# Antibody Fv design against a Prevotella DUF3244 domain-containing protein

The target was the DUF3244 domain-containing protein from Prevotella sp. P3-122.

Target sequence: MDIYLHFDRTFTELGGVVRTPPAPISVTQSDHVFTFAEYLAGETIEVVSDDTIVYTSIIGEDGTVVVPDDLTGDFTLVLYVGDKMYSAEVEL

Starting Fv, numbered sequentially along each chain: VH: QVQLQESGPGLVKPSQTLSLSCTVSGGSITGSPSFWSWIRQYPGKGLEWIGYIFHNGKTKYNPSLKSRITISQHTSENQFSLKLNSVTVADTAVYYCARYKIDLRVRRTTAIWGQGTMVTVSS VL: QSVLTQPPSASGSPGQSVTISCTGTSSFDIDDKYVSWYQHHPGKAPKLIISENNKRPSGVPDRFSGSKSGNTASLTVSGLQAEDEAEYYCSSADSTEGLVFGGGTKLTVL

Predicted complex (target, then binder):
Amino acid sequence: MDIYLHFDRTFTELGGVVRTPPAPISVTQSDHVFTFAEYLAGETIEVVSDDTIVYTSIIGEDGTVVVPDDLTGDFTLVLYVGDKMYSAEVEL
Amino acid sequence: QVQLQESGPGLVKPSQTLSLSCTVSGGSITGSPSFWSWIRQYPGKGLEWIGYIFHNGKTKYNPSLKSRITISQHTSENQFSLKLNSVTVADTAVYYCARYKIDLRVRRTTAIWGQGTMVTVSS
Amino acid sequence: QSVLTQPPSASGSPGQSVTISCTGTSSFDIDDKYVSWYQHHPGKAPKLIISENNKRPSGVPDRFSGSKSGNTASLTVSGLQAEDEAEYYCSSADSTEGLVFGGGTKLTVL
């Protein structure tokens, strides 16, 4: 299933406005496996439940992140690229 | 409830380094997407943002102060700190720490501030 | 020096409404920025009362309202009560300045 991580303006509230927001980042989800484009290898993701970070990982060299099986339900997937934050709601 | 408390010396001599700590209770400084921030208020004047450390350790500083600022997180003490080098009487202010929390569900930032601590720079 | 201009003072009688303005500059235009408002009783922590131009955080009375038109944001306090006597600050941000605050407005309830 393809999901789109959108640029999250809330990150820039203390860092200023972005007049031309960057394009969304496409990610493929299969169950607990997220596959990013390989150029994103080494970037950080967070899985957030409400206000709490419940998982953090680095995107693998093959572009993959495997989220633990015991995380089930609705979460926010967060990706940091440089000084930007992207997010989407996901179901695990 | 998250609460923030500033601590540090009330009096600092010119040319010294001002060092302040913010102790956070009721939540972890790394447990949520948050900007852990320092802001100051001059006597009889308005507020000036100093900088922040994001929960992941990334910092951003006010350009006018950037060369003199270091903000650090101290995860084991659940604290974050401000160091301001080479102070002058112009750095006399009430110093606040604050949490600007990203609420991802509603895509908003909320803020909780400490009560402030007065710092006087004088010989 | 603040790039956000507020009147230094404002006043009103109990039960009435007061509006406090916050105006950017040509180089710090707030038309395309979010504006926040803080209430500050001296000796206490400042409190966020409006975010995103017009949104009230939970627990903020609905007699506080915010708006923005062009390069000017406004805070309106209706049904004035004695406890509304405080300093009020607008705030905004951009990538160059970071977080900025207005000079503040001392609101007096007569």
């Amino acid at each position: 299933m393809d999901i789109y991580l959108h640029f999250d303006r809330t990150f820039t509230e203390l860092g200023g406005v972005v007049r031309t927001p960057p394009a969304p980042i496409s990610v493929t989800q299969s169950d607990h496996v997220f596959t990013f484009a390989e150029y994103l290898a080494g970037e950080t993701i967070e899985v957030v439940s409400d206000d709490t970070i419940v998982y953090t990982s680095i995107i693998g060299e093959d572009g993959t992140v495997v989220v633990p099986d015991d995380l089930t339900g609705d979460f926010t997937l967060v990706l940091y690229v440089g000084d930007k934050m992207y997010s989407a709601e996901v179901e695990l | 409830q998250v609460q923030l408390q500033e601590s540090g010396p009330g009096l600092v001599k010119p040319s010294q380094t001002l060092s302040l700590s913010c102790t956070v209770s009721g939540g972890s400084i790394t447990g949520s997407p948050s900007f852990w921030s320092w802001i100051r208020q001059y006597p009889g004047k308005g507020l000036e943002w100093i900088g922040y450390i994001f929960h992941n350790g990334k910092t951003k500083y006010n350009p006018s102060l950037k060369s003199r600022i270091t903000i650090s997180q101290h995860t084991s003490e659940n604290q974050f700190s401000l160091k301001l080098n080479s102070v002058t009487v112009a750095d006399t202010a009430v110093y606040y720490c604050a949490r600007y929390k990203i609420d991802l569900r509603v895509r908003r930032t909320t803020a909780i501030w400490g009560q402030g601590t007065m710092v006087t720079v004088s010989s | 020096q603040s790039v956000l201009t507020q009147p230094p003072s404002a006043s009103g009688s109990p039960g009435q409404s007061v509006t406090i303005s916050c105006t950017g500059t040509s180089s710090f235009d707030i038309d395309d920025k979010y504006v926040s408002w803080y209430q500050h009783h001296p000796g206490k922590a400042p409190k966020l009362i409006i975010s995103e131009n017009n949104k009230r955080p939970s627990g903020v009375p609905d007699r506080f309202s915010g708006s923005k038109s062009g390069n000017t944001a406004s805070l309106t306090v209706s049904g004035l009560q004695a406890e509304d006597e405080a300093e009020y600050y607008c705030s905004s941000a951009d990538s160059t300045e970071g977080l900025v605050f207005g000079g503040g407005t001392k609101l007096t309830v007569l």

All structures and binding effects described here were computed, not measured.

## 1. Heavy-chain F35M/K60Q/I102L/T109N

This variant was predicted to bind about as well as the starting design, which remained the reference. In CDR-H1, Met35 kept the phenylalanine's contacts with target Phe11 and Leu14. In CDR-H3, Leu102 traded target Phe11 for Arg9, while Asn109 hydrogen-bonded to target Arg9 and the Leu14 backbone instead of Glu13. The pose shifted and some CDR-H2 contacts disappeared, so gains and losses may have cancelled.

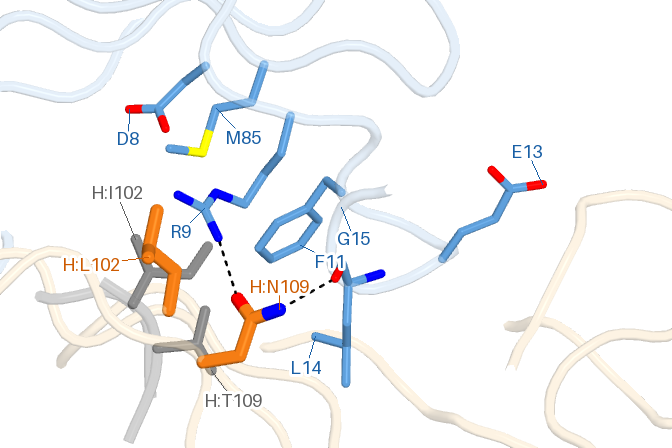
Heavy-chain I102L/T109N near target Arg9, Phe11, Glu13 and Leu14, with old side chains in gray, new ones in orange and target residues in blue. In every panel, a dashed line is a polar contact in that particular model; the text goes by what most predictions agree on, which may be fewer bonds.

## 2. Heavy-chain Y52D/K60Q/T109S

The calculation strongly disfavored these changes. Heavy-chain Tyr52, in CDR-H2, had rested against target Leu14, which the short, charged aspartate only grazed. Ser109 lost the threonine's hydrogen bond to target Glu13. Gln60 bonded to the backbone of target Thr12 and Glu13, but this apparently could not make up for the losses.

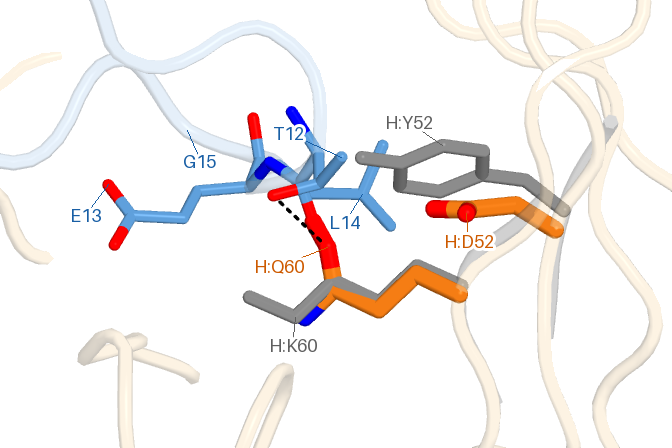
Heavy-chain Y52D/K60Q beside target Thr12, Glu13, Leu14 and Gly15.

## 3. Heavy-chain K101E/D103E/R108Q and light-chain K33D

The result was expected to be a weaker binder than the reference. Heavy-chain Lys101 had formed a salt bridge with target Asp51, whereas Glu101 and Glu103 both put negative charge near it. Heavy-chain Arg107 also lost its links to target Asp8 and Ser87. Light-chain Asp33 gained a salt bridge with target Arg19, but the acidic cluster around Asp51 may have cost more.

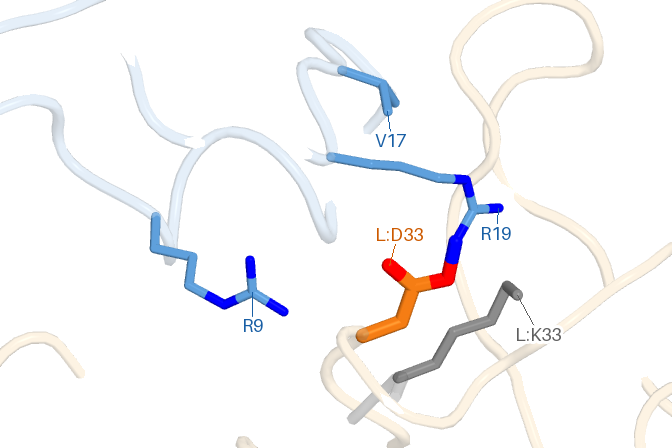
Light-chain K33D with target Arg9, Val17 and Arg19.

## 4. Heavy-chain S32N/H55Y and light-chain A93S

By the model, this variant was far less likely to bind. It could not be placed reliably on the target, so its contacts were unknown. In the reference, heavy-chain Ser32 bonded to the backbone of target Asp51, heavy-chain His55 bonded to target Glu46 and lay against Ile53, and light-chain Ala93 touched target Leu14. The larger side chains may not have fitted.

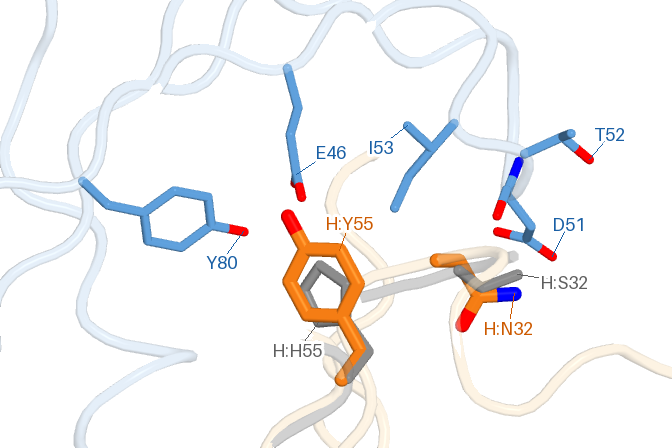
Heavy-chain S32N/H55Y, laid onto the earlier design's pose, near target Glu46, Asp51 and Ile53.

## 5. Heavy-chain S37R/Y100K and light-chain D32N/S95Y

These changes were predicted to destabilize the complex severely. Heavy-chain Arg37 and Lys100 both formed salt bridges with target Glu13, but target Leu14 lost its contacts with heavy-chain Tyr100 and Phe35. Light-chain Asn32 gave up the salt bridge to target Arg19, and light-chain Tyr95 bonded to target Asp83 instead of the Gly15 backbone. New charge pairs seemed a poor substitute for aromatic cover over Leu14.

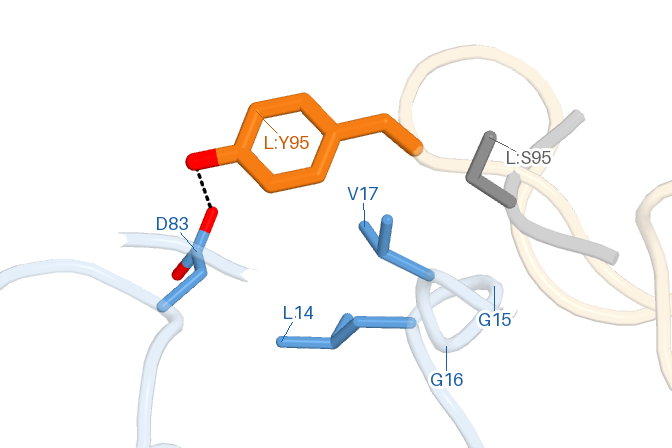
Light-chain S95Y with target Leu14, Gly15 and Asp83.

## 6. Heavy-chain T30F/Y52H and light-chain D32E

The calculation disfavored this set. Light-chain Glu32 preserved the salt bridge with target Arg19, and heavy-chain Phe30, like the threonine, only brushed target Ile53. Heavy-chain His52 made little contact with target Leu14, and heavy-chain Thr109 lost its bond to target Glu13. As in step 2, removing Tyr52 was a plausible but unisolated cause.

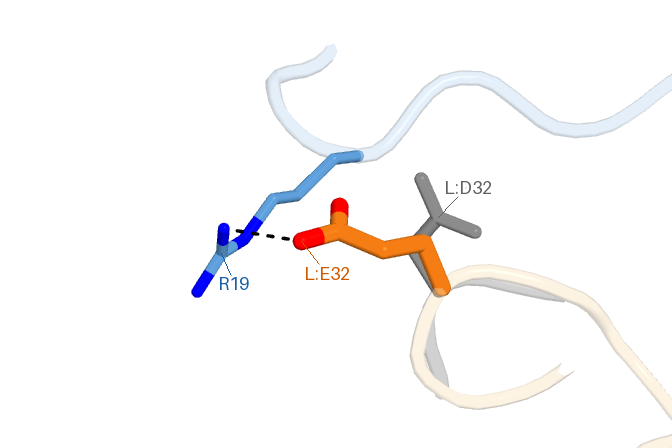
Light-chain D32E and target Arg19, with the old binder laid onto the new pose.

## 7. Heavy-chain P33I/F35Y/R107S

These changes were predicted to boost binding, and the variant became the reference. Heavy-chain Pro33 had touched target Ile53, and isoleucine extended that nonpolar contact to Val78 and Met85 on the target's strands. Tyr35 kept a ring against target Phe11 and Leu14 and added a hydrogen bond to the Phe11 backbone. Ser107 gave up the arginine's links to target Asp8 and Ser87, while heavy-chain Arg105 gained a salt bridge with target Asp51. The fuller CDR-H1 contacts may explain the gain, although no change was tested alone.

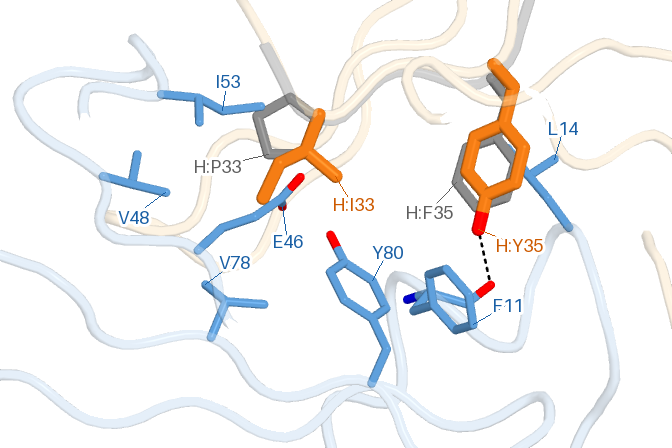
Heavy-chain P33I/F35Y among target Phe11, Leu14, Ile53 and Val78.

## 8. Heavy-chain Y35I/L104R/S107Q and light-chain D32Q

Binding was predicted to diminish relative to the new reference. Heavy-chain Ile35 still met target Leu14 but lost both the packing and the hydrogen bond with Phe11. Heavy-chain Arg104 abandoned the leucine's contacts with target Val48 and Thr76 for polar links to Asp8 and Ser87. Light-chain Gln32 lost the salt bridge to target Arg19. Any of these losses could have contributed.

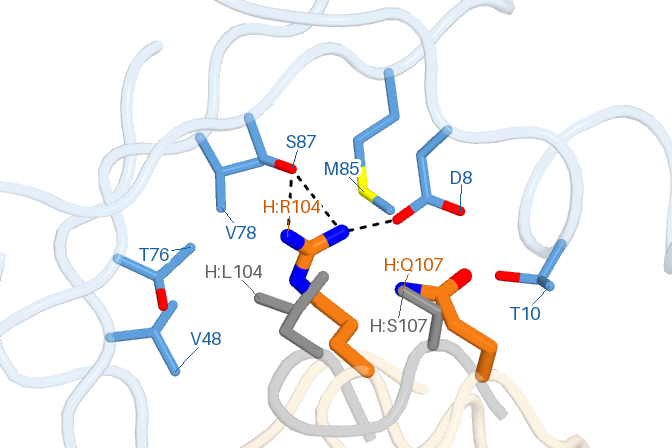
Heavy-chain L104R/S107Q near target Asp8, Val48, Thr76 and Ser87.

## 9. Light-chain A93S

Predicted binding was essentially unchanged, and the reference stayed. In CDR-L3, the alanine's contact with target Leu14 gave way to a serine hydrogen bond with the backbone of target Glu13. This looked like an even trade, and it suggested that A93S alone had not caused the result in step 4.

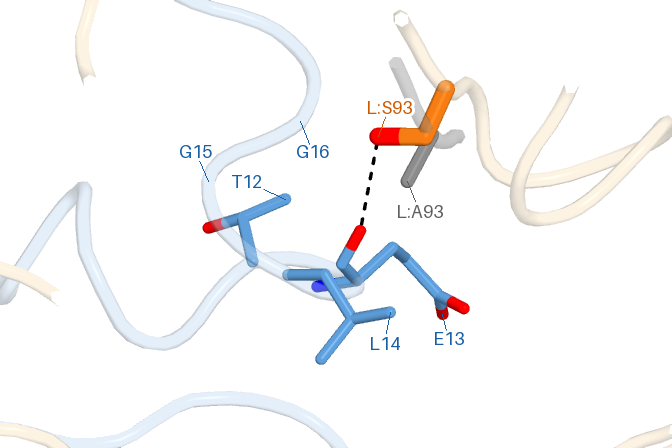
Light-chain A93S beside target Glu13, Leu14 and Gly15.

## 10. Heavy-chain T30V/F54Y and light-chain D94N

The model rated this variant less likely to bind. Heavy-chain Phe54 had touched target Phe11 and Tyr80, but tyrosine kept only Phe11, and heavy-chain Ile102 lost target Met85. Heavy-chain Val30 and light-chain Asn94 stayed peripheral, like the residues they replaced. The added hydroxyl may have suited this aromatic cluster poorly.

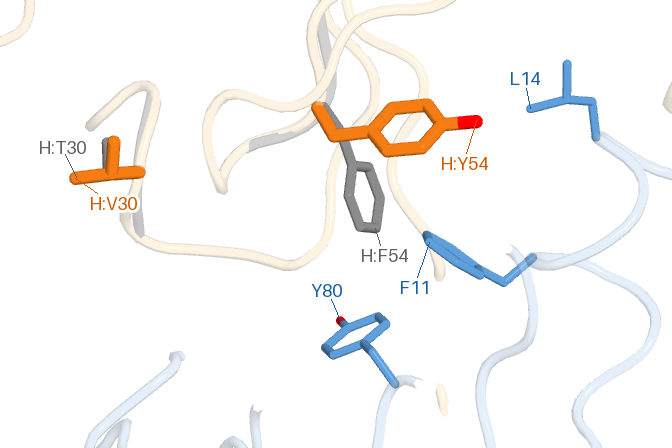
Heavy-chain T30V/F54Y with target Phe11, Leu14 and Tyr80.

## 11. Heavy-chain I33N/I102W/L104R and light-chain E52T

A much weaker binder was expected from these changes. Heavy-chain Asn33 lost the isoleucine's packing against target Ile53, Val78 and Met85. Heavy-chain Trp102 left target Phe11 and Met85 for Asp8 and Arg9, and Arg104 again paired with target Asp8 and lost Val48. The pose moved, breaking the backbone hydrogen bond between heavy-chain Gly31 and target Ile53. Stripping so much contact from the nonpolar strand surface was the likely cost.

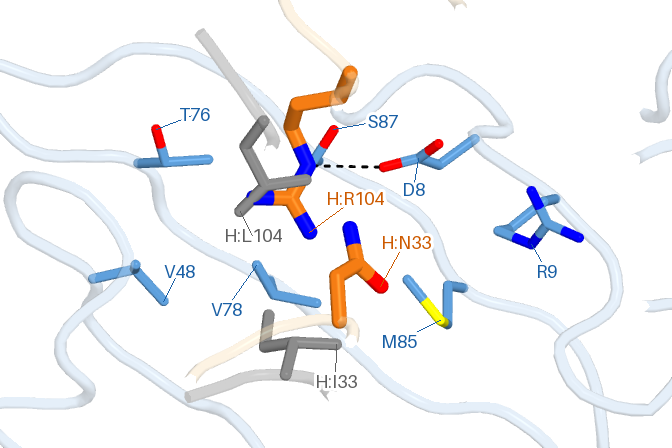
Heavy-chain I33N/L104R with target Asp8, Val48, Val78 and Met85.

## 12. Heavy-chain T59I/K101E/D103Q and light-chain A93S

The calculation favored this combination, which was carried forward as the reference. Heavy-chain Gln103 lay against target Asp51 without the aspartate's repelling charge, yet Glu101 replaced a salt bridge to Asp51 with a like charge. Unlike in step 3, only one of the two positions was acidic, which may have made K101E tolerable.

Light-chain Ser93 bonded to the backbone of target Leu14, and heavy-chain Tyr52 to that of target Thr12. Heavy-chain position 59 made no lasting contact before or after. Some nonpolar contacts were also lost, so the contacts explained the gain only in part.

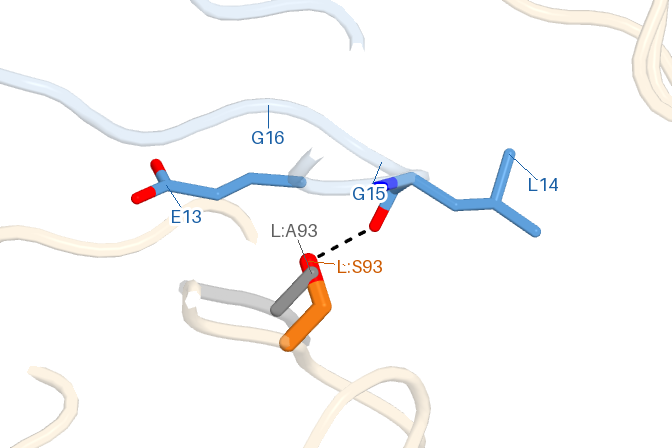
Light-chain A93S near target Glu13, Leu14, Gly15 and Gly16.

## 13. Heavy-chain H55V

This single change was predicted to diminish binding sharply. Valine still touched target Ile53 but lost the histidine's hydrogen bond and packing with target Glu46. With nothing else altered, this pointed to the Glu46 interaction as an anchor. Tyrosine, tried with other changes in step 4, had also fared poorly, so histidine's size may matter along with its polarity.

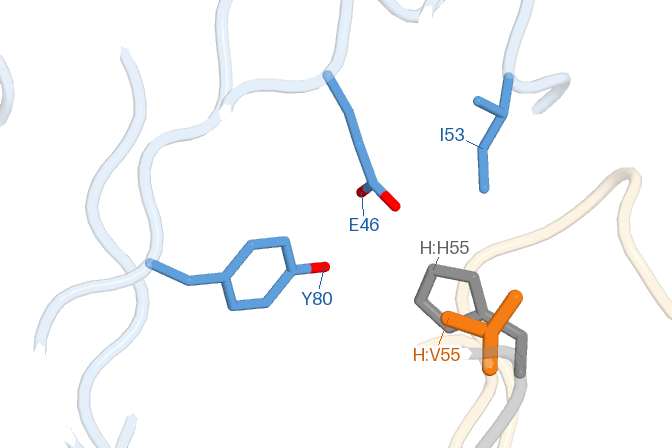
Heavy-chain H55V with target Glu46, Ile53 and Tyr80.

## 14. Heavy-chain I33P/F54L/I102P and light-chain K33Y

The complex was predicted to be greatly destabilized. Heavy-chain Pro33 touched target Val48 and Ile53 but not Met85, Leu54 lost target Phe11, and Pro102 lost target Arg9. Light-chain Tyr33 made no stable contact. In the shifted pose, heavy-chain Tyr35 and Tyr52 lost their bonds to the backbone of target Phe11 and Thr12, suggesting a loosened hold on that loop.

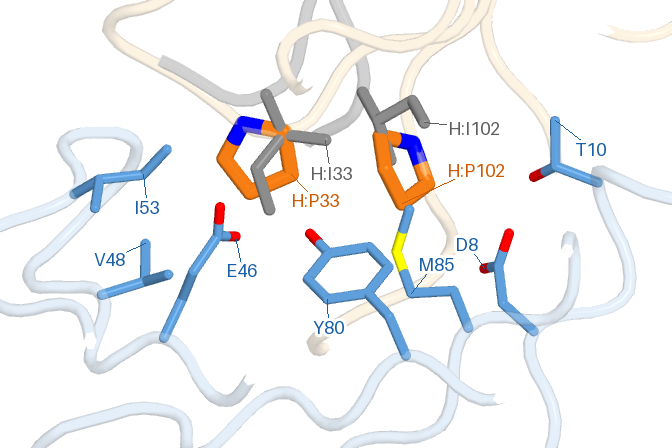
Heavy-chain I33P/I102P near target Val48, Ile53 and Met85.

## 15. Light-chain K33G

This variant was expected to be a stronger binder and took over as the reference. The CDR-L1 lysine had only skimmed target Val17 and Val18, and glycine added no contact of its own. Elsewhere, heavy-chain Ile33 regained target Val78, heavy-chain Lys60 formed a salt bridge with target Glu13, and heavy-chain Ser107 bonded to target Asp8, while light-chain Ser95 lost Glu13. The effect was probably indirect, perhaps because glycine let the loop settle differently.

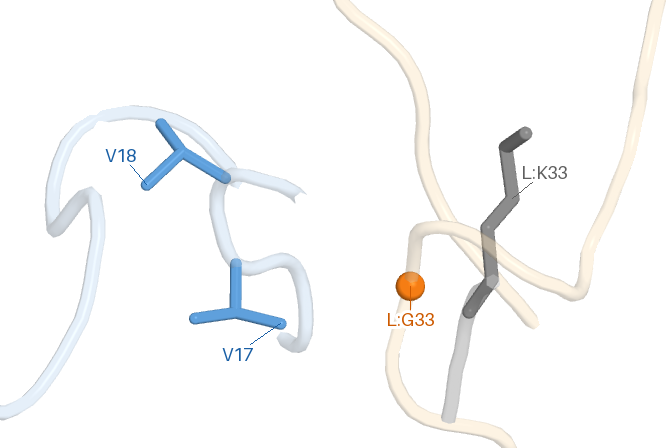
Light-chain K33G beside target Val17 and Val18.

## 16. Light-chain Y34Q

By the model, this change made binding less likely. The tyrosine had lain against target Gly15 and Gly16. Gln34 formed backbone hydrogen bonds with both but packed only against Gly15, and heavy-chain Tyr52 and Lys58 lost their contacts with target Thr12. A flat ring may hold this glycine-containing loop in place better than a flexible amide.

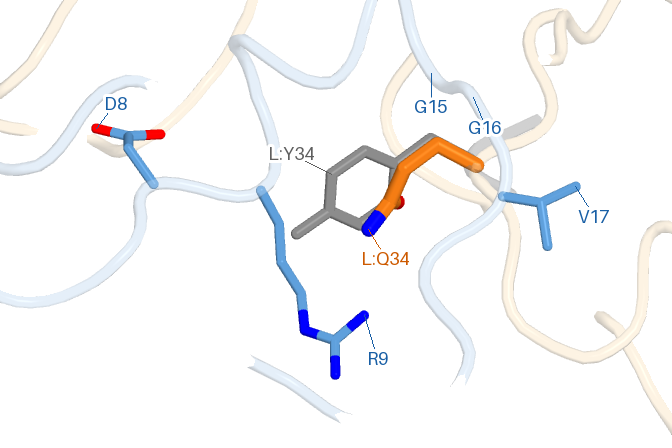
Light-chain Y34Q with target Gly15, Gly16 and Val17.

## 17. Heavy-chain Y35N

The calculation heavily disfavored this change. Asparagine lost the tyrosine's hydrogen bond and packing with target Phe11 and scarcely reached Leu14. Phenylalanine and methionine had both spanned those residues, whereas isoleucine had not, so the position appeared to need a long, largely nonpolar side chain.

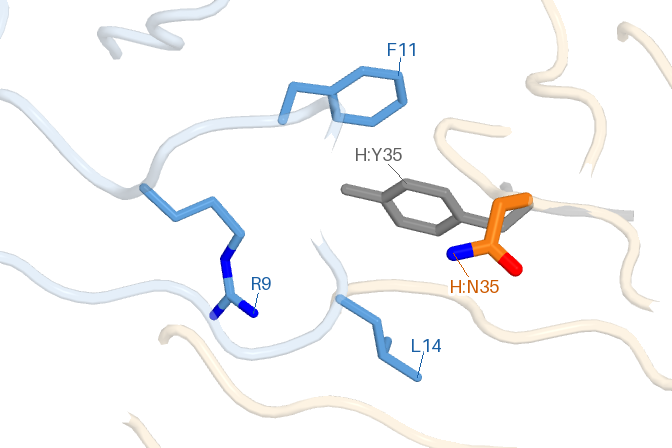
Heavy-chain Y35N with target Arg9, Phe11 and Leu14.

## Final design and what the predictions favor

The best design came from step 15 and carried heavy-chain P33I/F35Y/T59I/K101E/D103Q/R107S and light-chain K33G/A93S. It was expected to be a much stronger binder than the starting design, and its interface was modelled with confidence.

Final sequence: VH: QVQLQESGPGLVKPSQTLSLSCTVSGGSITGSISYWSWIRQYPGKGLEWIGYIFHNGKIKYNPSLKSRITISQHTSENQFSLKLNSVTVADTAVYYCARYEIQLRVSRTTAIWGQGTMVTVSS VL: QSVLTQPPSASGSPGQSVTISCTGTSSFDIDDGYVSWYQHHPGKAPKLIISENNKRPSGVPDRFSGSKSGNTASLTVSGLQAEDEAEYYCSSSDSTEGLVFGGGTKLTVL

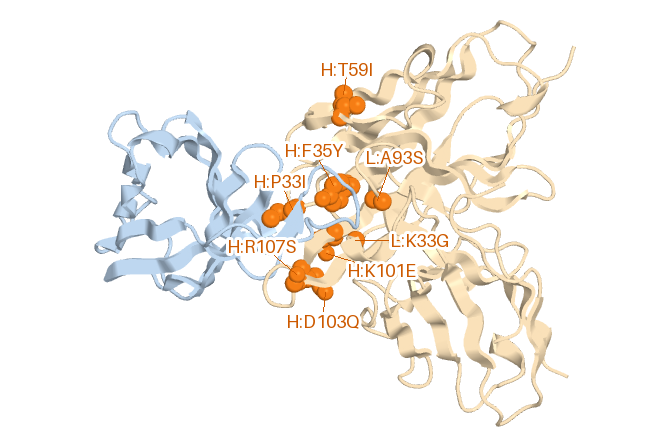
The final complex, with the target in pale blue, the binder in pale orange and side chains that differ from the start as orange spheres.

The predictions favored aromatic cover over the target's Phe11 to Gly16 loop. Heavy-chain Tyr35 and light-chain Tyr34 were supported by single changes, and heavy-chain Tyr52, Phe54 and Tyr100 only by combined ones. On the target's strands, the calculation favored heavy-chain His55 against Glu46. The better designs also placed aliphatic heavy-chain side chains there: Ile33 on Ile53 and Val78, Ile102 on Met85, and Leu104 on Thr76 and Val78.

At the edges, glycine was favored over lysine at light-chain position 33, and the best design had a neutral heavy-chain Gln103 beside target Asp51. The predictions argued against making heavy-chain positions 101 and 103 both acidic, shrinking the aromatics around target Phe11 and Leu14, replacing heavy-chain His55, or trading nonpolar packing for salt bridges to target Asp8 or Glu13.